The target is a bacterial DNA-binding protein of the MmcQ/YjbR family, with the sequence: MATRKLSLATIRRTVSALPGVEEGTSYGTPAWRYKGKLLARLHQDGRSVVLKVGNETRDHLLQAGSDTFFITDHYVSYPMVLARVDRLSAVDLKKLLLRAIETTQR

The starting binder is a nanobody, numbered sequentially along its chain: QVQLVETGGGLVQPGGSLRLSCTASGFDSNSLFNTWYRQAPGKQRELVAVINTNDGSTNYTDSVRGRFTISRDNTKNMVYLQMNSLKPEDTAVYYCNVFLNNSWGQGTQVTVSS

Predicted structure:
Amino acid sequence: MATRKLSLATIRRTVSALPGVEEGTSYGTPAWRYKGKLLARLHQDGRSVVLKVGNETRDHLLQAGSDTFFITDHYVSYPMVLARVDRLSAVDLKKLLLRAIETTQR
Amino acid sequence: QVQLVETGGGLVQPGGSLRLSCTASGFDSNSLFNTWYRQAPGKQRELVAVINTNDGSTNYTDSVRGRFTISRDNTKNMVYLQMNSLKPEDTAVYYCNVFLNNSWGQGTQVTVSS
Repeated sequence: MATRKLSLATIRRTVSALPGVEEGTSYGTPAWRYKGKLLARLHQDGRSVVLKVGNETRDHLLQAGSDTFFITDHYVSYPMVLARVDRLSAVDLKKLLLRAIETTQR
Repeated sequence: QVQLVETGGGLVQPGGSLRLSCTASGFDSNSLFNTWYRQAPGKQRELVAVINTNDGSTNYTDSVRGRFTISRDNTKNMVYLQMNSLKPEDTAVYYCNVFLNNSWGQGTQVTVSS
């Protein structure tokens, strides 16, 4: 079965399977937190999700050379990576959110 | 815990070919990326190739582009690296890995020498 591209509804369904994750806002867009710490937010460009996955994971994702993961100048000093929602499956998002949860517990 | 087993290495003359194989077990088979890295003596481990498991797209480090091909057999959870036109500078231990995994297998030695 083909995996559907991410949408806000799909992100919310994915998040609902992760106990303890709460939705709020950050910079005027939806954001998701675990125990008060940011995991992810929808980027204001409307095409990307920002994921707080930690520097090691970010570096590995960027090295993969895929069009899926990138950073902008704003994020150079943050442990975050951006992912194109039209290139990311719900399964991949769940894995990334689980990694972000691990990062908040460090 | 993921177990990674690399096979297919060996000694080959310059210009020759080898096909490496990778089995990943004990991990969720829905890995977004499968990767090959290599590490030459005295050097840092470097990325060689990546394949996106959702759409099959690939990327390669510049030094191997056009000579190496990464592929995946989804039915067997096998990942391959076809290495053609091998050069002495390709001599290294080759490692595979999967998305979000920080542990490594033993690797497989590739030696390109006349």

The site spans two helical stretches of the target, around Leu61 and from Val91 to Arg99, and the adjoining loops. It mixes nonpolar side chains (Leu61, Phe69, Leu96) with charged ones (Asp92, Lys95, Arg99). At the start, the binder's CDR1 loop lies against target Phe69 and Asp92, CDR2 reaches Ala64 and Asp92, and CDR3 covers Leu61, Lys95, Leu96 and Arg99. All structures and effects on binding described here are computational predictions, not measurements.

## Round 1: Leu32Tyr

With Leu32Tyr, predicted binding comes out stronger than for the starting design. In CDR1, Leu32 rests against target Phe69 and Asp92. Tyr32 instead lies along target Arg87, Leu88 and Ser89, and its backbone hydrogen-bonds to Asp92. The broad ring with its polar tip plausibly suits this partly polar loop. The substitution is kept.

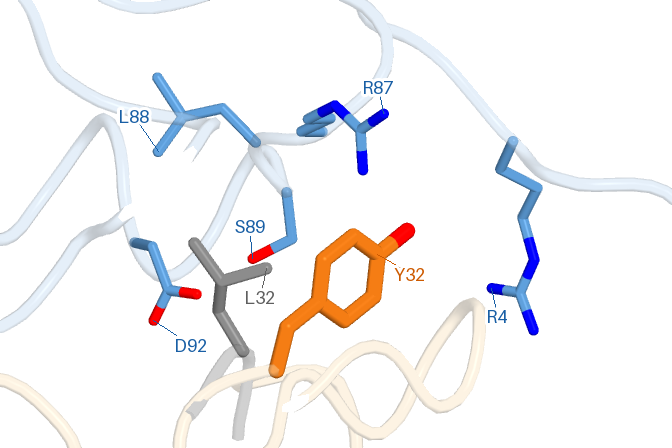
Leu32Tyr near target Arg87, Leu88, Ser89 and Asp92, with the old binder overlaid on the new pose, the old side chain gray, the new one orange and target residues blue. Here and below, any dashes link polar atoms that lie close in one sampled model; the discussion ignores those that don't recur across predictions.

## Round 2: Leu100Ile

Leu100Ile is examined next, and predicted binding worsens sharply. Leu100, in CDR3, packs against target Lys95 and Leu96, whereas the isoleucine variant cannot be placed reliably on the target. The two side chains are equally large and nonpolar, so shape is the likely issue: isoleucine branches closer to the backbone. Leu100 stays.

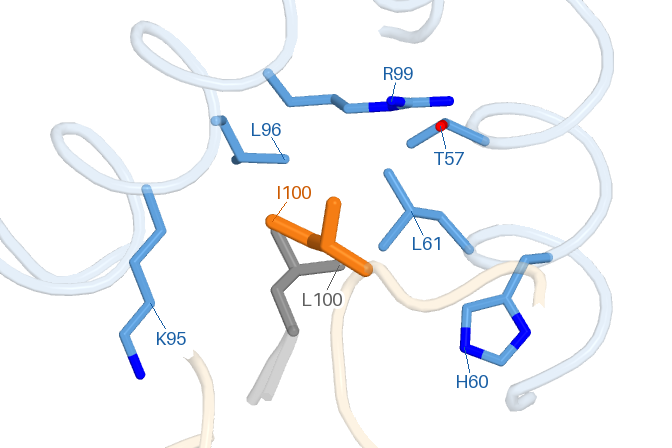
Leu100Ile near target Lys95, Leu96 and Arg99.

## Round 3: Tyr32Thr + Leu100Gln

For the Tyr32Thr + Leu100Gln variant, the computed affinity declines steeply. No dependable pose emerges. Threonine removes the ring that covers target Arg87 to Ser89, and glutamine puts a polar amide where leucine meets target Lys95 and Leu96. Either could be responsible, and neither is kept.

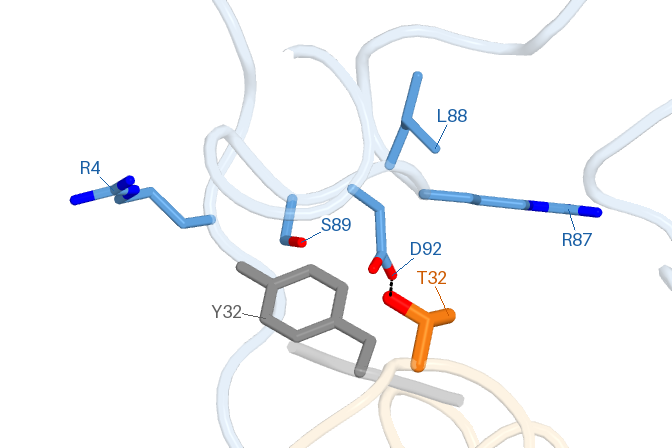
Tyr32Thr, one substitution of the pair, near target Arg87, Leu88, Ser89 and Asp92.

## Round 4: Asn30Leu

Once Asn30Leu is made, the binder is expected to grip the target more loosely than the best design so far. This CDR1 position keeps its backbone hydrogen bond to target Ser89, and leucine adds packing against Val91. The contacts therefore do not explain the loss, although the position may prefer a polar side chain. Asn30 stays.

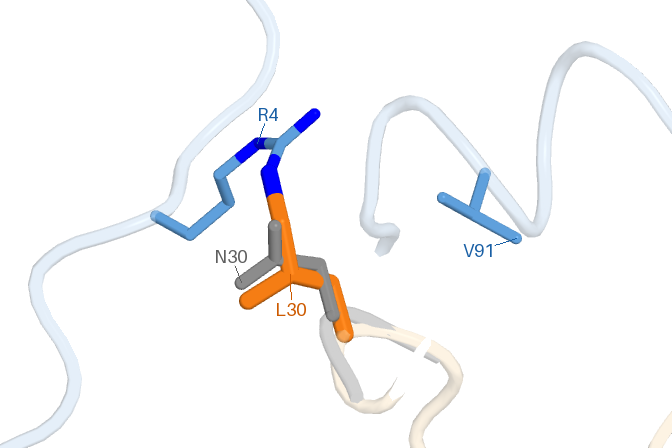
Asn30Leu near target Arg4 and Val91.

## Round 5: Asn30Asp + Phe99Leu

The prediction for Asn30Asp + Phe99Leu is a gain in affinity. Asp30 retains the backbone hydrogen bond to target Ser89 and brings a negative charge toward a site bearing Lys95. In CDR3, Leu99 keeps the contacts of Phe99 with target Phe69 and Asp92 and its backbone bond to Lys95, but gives up packing on Leu61, Lys95 and Leu96. Binder Phe33 gains target Leu88. This round cannot divide the credit, and both substitutions are carried forward.

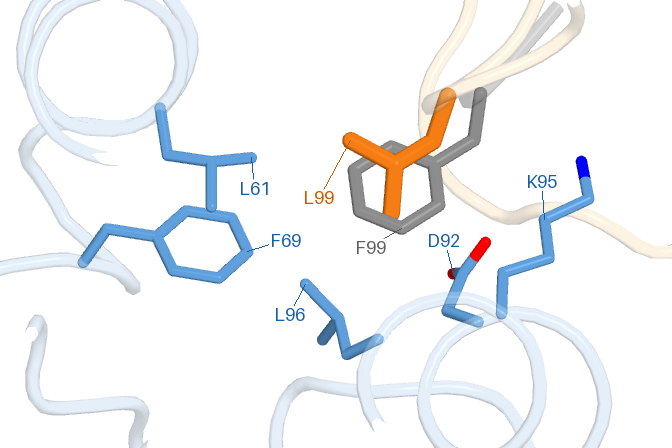
Phe99Leu, one substitution of the pair, near target Leu61, Phe69, Asp92, Lys95 and Leu96.

## Round 6: Asp30Asn + Tyr32Leu

After Asp30Asn + Tyr32Leu, modelled binding falls far below that of the best design so far. The binder shifts: Leu32 touches only target Asp92, leaving the Arg87 to Ser89 loop, and Asn30 loses its bond to Ser89 and merely grazes Lys95. Binder Asp28 loses its salt bridge to target Lys95, and binder Ser31 its hydrogen bond to Asp92. New packing around target His60, Leu61 and Ala64 evidently does not compensate. Both reversions are dropped.

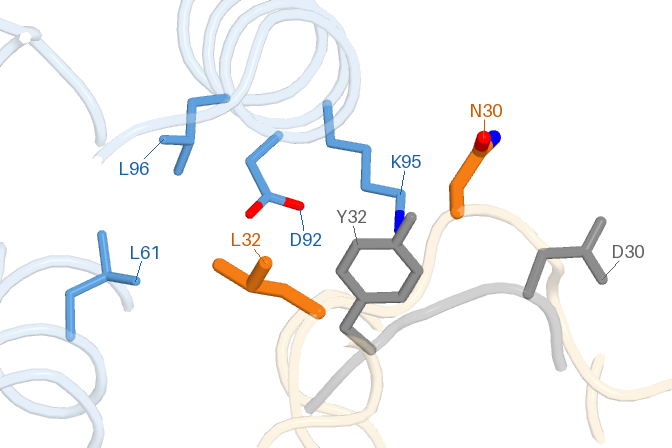
Asp30Asn + Tyr32Leu near target Leu61, Asp92, Lys95 and Leu96, with the old binder overlaid on the new pose.

## Round 7: Asp30Asn

With Asp30Asn alone, predicted binding comes out weaker than for the best design so far. The backbone bond to target Ser89 survives, but binder Asp28 loses its salt bridge to Lys95 and binder Phe33 leaves target Leu88. Asp30 thus contributes in its own right, perhaps by helping to position CDR1, and it is retained. The larger loss in round 6 suggests that Tyr32 matters as well.

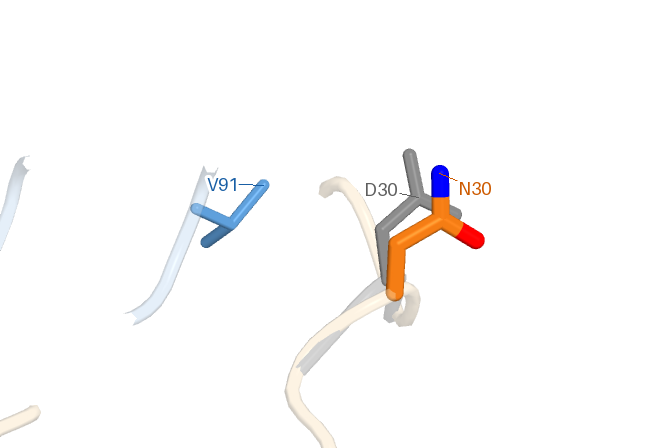
Asp30Asn near target Val91.

## Round 8: Asp55Val

The substitution here is Asp55Val, and predicted binding improves. Despite their opposite charges, Asp55 in CDR2 hardly meets target Arg87. Valine packs against it, plausibly using the nonpolar stem of the arginine. The pose also shifts: binder Asp28 gains a backbone hydrogen bond to target Lys95, Ser31 packs on that same lysine, and Tyr32 trades target Arg87 and Leu88 for Val91. Binder Phe33 also leaves Leu88. The gain may partly reflect this repositioning, and Val55 is kept.

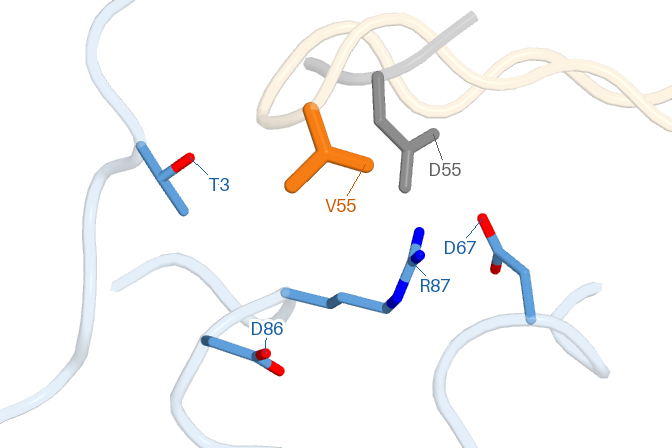
Asp55Val near target Asp67, Asp86 and Arg87.

## Round 9: Asn52Asp + Val55Asp

For the Asn52Asp + Val55Asp variant, the computed affinity drops greatly, and the binder has no reliable placement. Asn52 in CDR2 hydrogen-bonds to target Thr68 and the backbone of Arg87, and aspartate lacks its ability to donate such bonds. The pair also removes the valine packing on Arg87 and adds negative charge near target Asp67 and Asp86. These possible causes are not separated, and the pair is dropped.

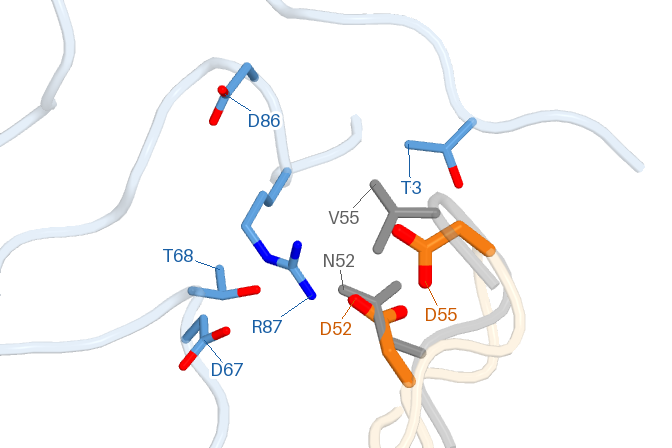
Asn52Asp + Val55Asp near target Asp67, Thr68, Asp86 and Arg87.

## Round 10: Phe33Met

Once Phe33Met is made, the binder is expected to hold the target about as tightly as the best design so far. Phe33 in CDR1 touches target Gly65, Thr68, Phe69 and Asp92, while methionine keeps only Phe69. Nonpolar contact with Phe69 may be most of what this position needs. Without a gain, Phe33 stays.

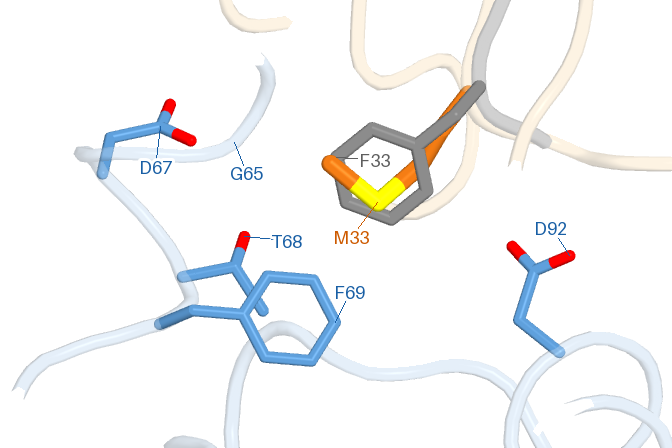
Phe33Met near target Gly65, Thr68, Phe69 and Asp92.

## Round 11: Ser57Asn + Leu100Thr

The prediction for Ser57Asn + Leu100Thr is a large loss in affinity. In CDR2, Asn57 preserves the hydrogen bond to target Asp67. Thr100 keeps target Leu96 and a backbone bond to Arg99 but no longer packs on Lys95. Elsewhere, the binder loses the Asp28 backbone bond to target Lys95, the Asn52 bond to Arg87 and the Leu99 contact with Asp92. It gains an Asp28 salt bridge to target Arg99 and contacts with Ala64 and Leu98. The local changes point tentatively to Thr100, and neither substitution is kept.

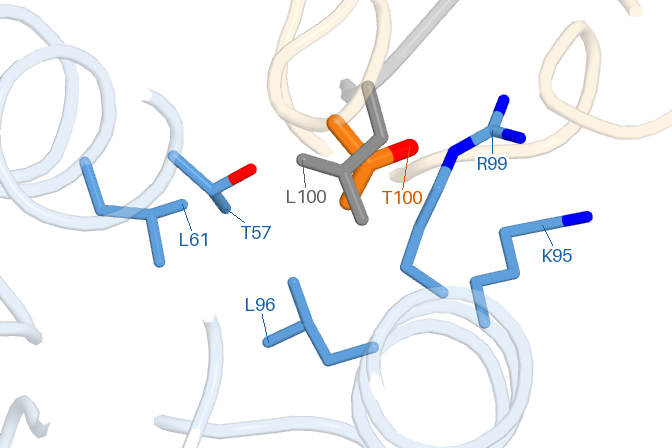
Leu100Thr, one substitution of the pair, near target Lys95, Leu96 and Arg99.

## Round 12: Ser31Lys

Modelled binding after Ser31Lys moves far downward relative to the best design so far. Ser31 in CDR1 hydrogen-bonds to target Asp92 and packs on Lys95, whereas lysine finds no stable partner. The binder's Asp28 salt bridge to Lys95 and Tyr32 backbone bond to Asp92 also disappear. A long, positive side chain probably fits poorly beside target Lys95, even with an aspartate nearby. Ser31 stays.

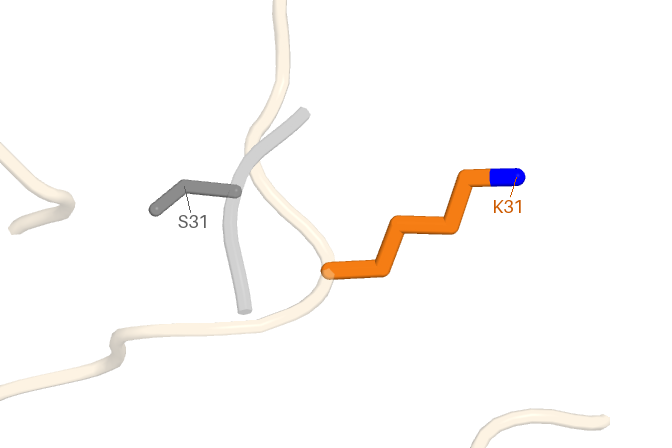
Ser31Lys with the old binder overlaid on the new pose and no target residue close enough to draw.

## Round 13: Leu100Ser

With Leu100Ser, predicted binding comes out much weaker than for the best design so far. Serine still touches target Leu96 but loses the packing on Lys95 and the backbone bond to Arg99. Binder Phe33 and Leu99 both lose target Asp92. Every variant that replaces Leu100 has fared poorly, suggesting that both its reach and its shape seat CDR3 on this helix. Leucine is retained.

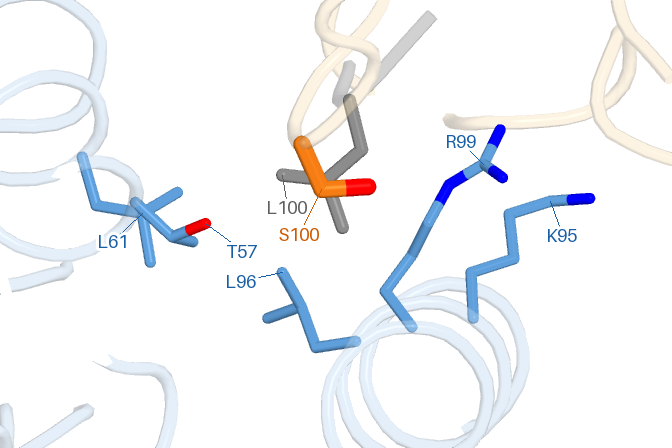
Leu100Ser near target Lys95, Leu96 and Arg99.

## Round 14: Ser57Asn

Ser57Asn is now assessed alone, and predicted binding holds. Like serine, asparagine hydrogen-bonds to target Asp67, and it adds some packing there without evident benefit. This tolerance supports Thr100 as the main cause of the loss in round 11. Ser57 stays.

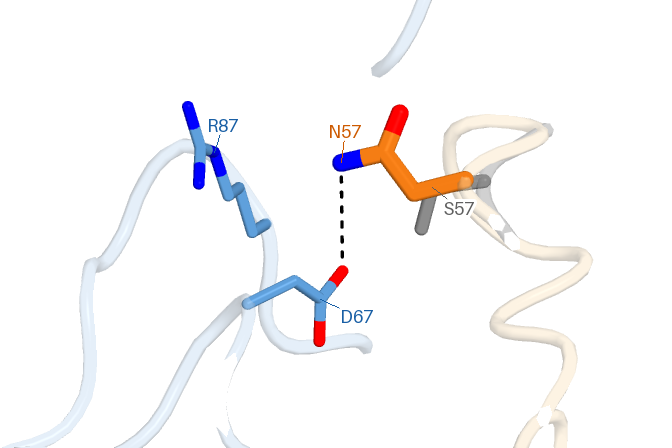
Ser57Asn near target Asp67 and Arg87.

## Round 15: Tyr32Phe + Leu99Met

For the Tyr32Phe + Leu99Met variant, the computed affinity declines. Phe32, lacking the hydroxyl, keeps target Ser89 and the backbone bond to Asp92 but loses Val91. Met99 adds target Phe69 and Leu96 to the Leu61 and Asp92 contacts of leucine, while binder Ser31 stops packing on Lys95. Broader contact at position 99 does not ensure a better design, though neither substitution can be blamed alone. Both are dropped.

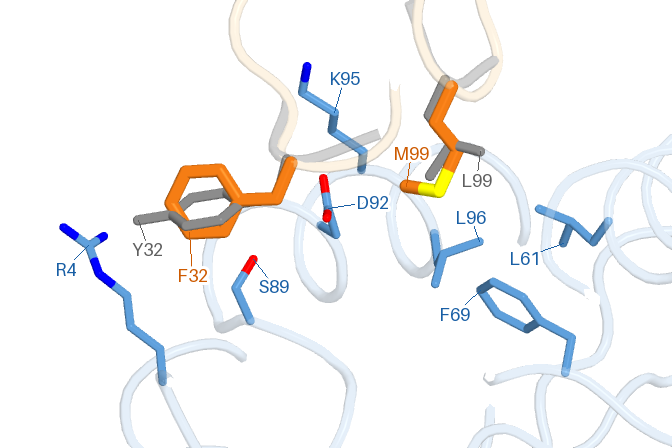
Tyr32Phe + Leu99Met near target Leu61, Phe69, Ser89, Asp92 and Leu96.

## Round 16: Val55Leu

Once Val55Leu is made, the binder is expected to grip more loosely than the best design so far. Leucine still packs on target Arg87, but the surrounding contacts change. Binder Tyr32 returns from target Val91 to Arg87 and Leu88, and Asp30 regains its backbone bond to Ser89. Binder Ser31 loses its packing on Lys95, and Asn52 its bond to Thr68. The longer side chain appears to undo part of the arrangement reached with valine, which is retained.

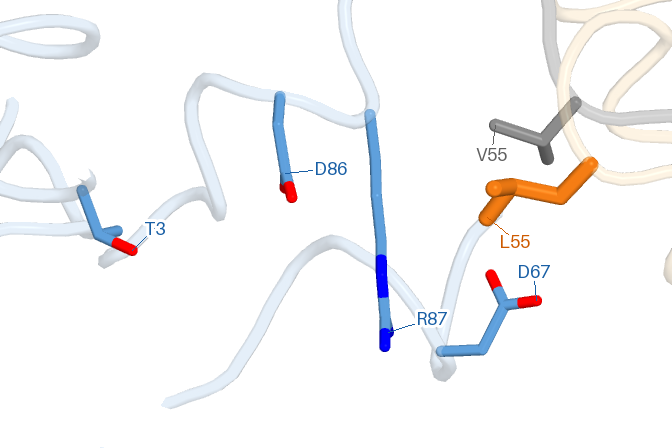
Val55Leu near target Asp67, Asp86 and Arg87.

## Round 17: Ser57Lys

The prediction for Ser57Lys is a loss in affinity. Lysine could in principle form a salt bridge with target Asp67, but it only packs there, and the hydrogen bond is lost. Binder Ser31, Tyr32 and Asn54 also lose their packing on target Lys95, Val91 and Ser89, respectively. A short hydrogen-bond donor seems to suit this position better than a long, charged one. Ser57 stays.

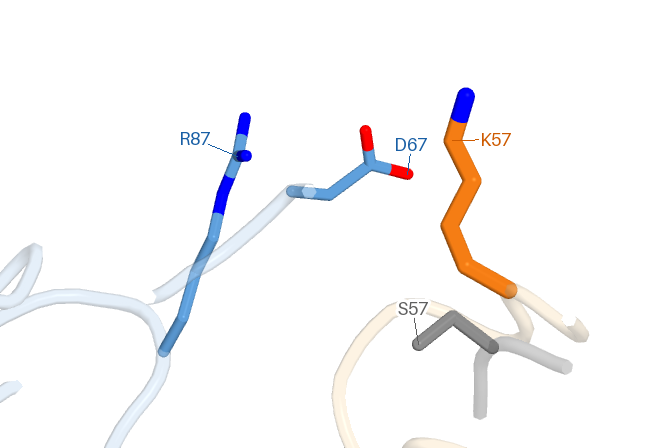
Ser57Lys near target Asp67 and Arg87.

## Final design and target preferences

The best design overall comes from round 8 and carries Asn30Asp + Leu32Tyr + Asp55Val + Phe99Leu. It is predicted to bind far better than the starting design, with moderate confidence in the modelled interface.

Its sequence is: QVQLVETGGGLVQPGGSLRLSCTASGFDSDSYFNTWYRQAPGKQRELVAVINTNVGSTNYTDSVRGRFTISRDNTKNMVYLQMNSLKPEDTAVYYCNVLLNNSWGQGTQVTVSS

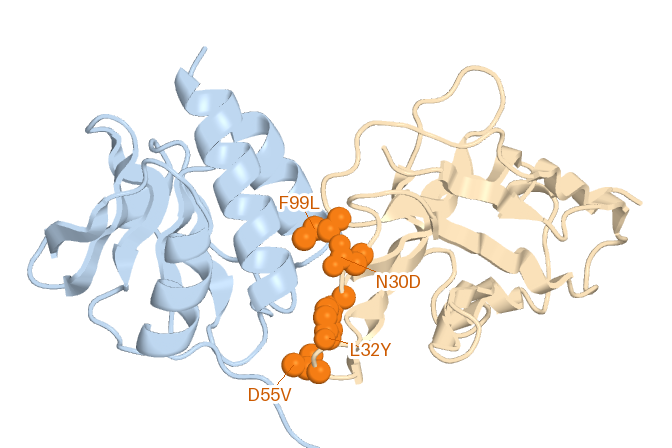
The final complex, with the target pale blue, the binder pale orange and side chains that differ from the start as orange spheres.

The predictions favor a binder that engages target Asp92 and Lys95 through CDR1. Aspartates at binder positions 28 and 30 form salt bridges with Lys95, a small serine at 31 hydrogen-bonds to Asp92, and tyrosine at 32 covers Ser89 and Val91. Position 33 accepts either phenylalanine or methionine against target Phe69.

In CDR2, they favor asparagine at 52 for bonding to target Thr68 and the Arg87 backbone, a compact valine at 55 against Arg87, and serine or asparagine at 57 for Asp67. In CDR3, leucine at 100, against target Lys95 and Leu96, is strongly preferred. Leucine serves at 99, although neither that choice nor Asn52 is tested in isolation.

The predictions argue against isoleucine or polar residues at binder position 100, leucine or asparagine at 30, aspartate or leucine at 55, and lysine at 31 or 57. On this target, neither an opposite charge nor an extra contact is enough, and the favored side chains are those that fit while keeping the binder seated on Asp92 and Lys95.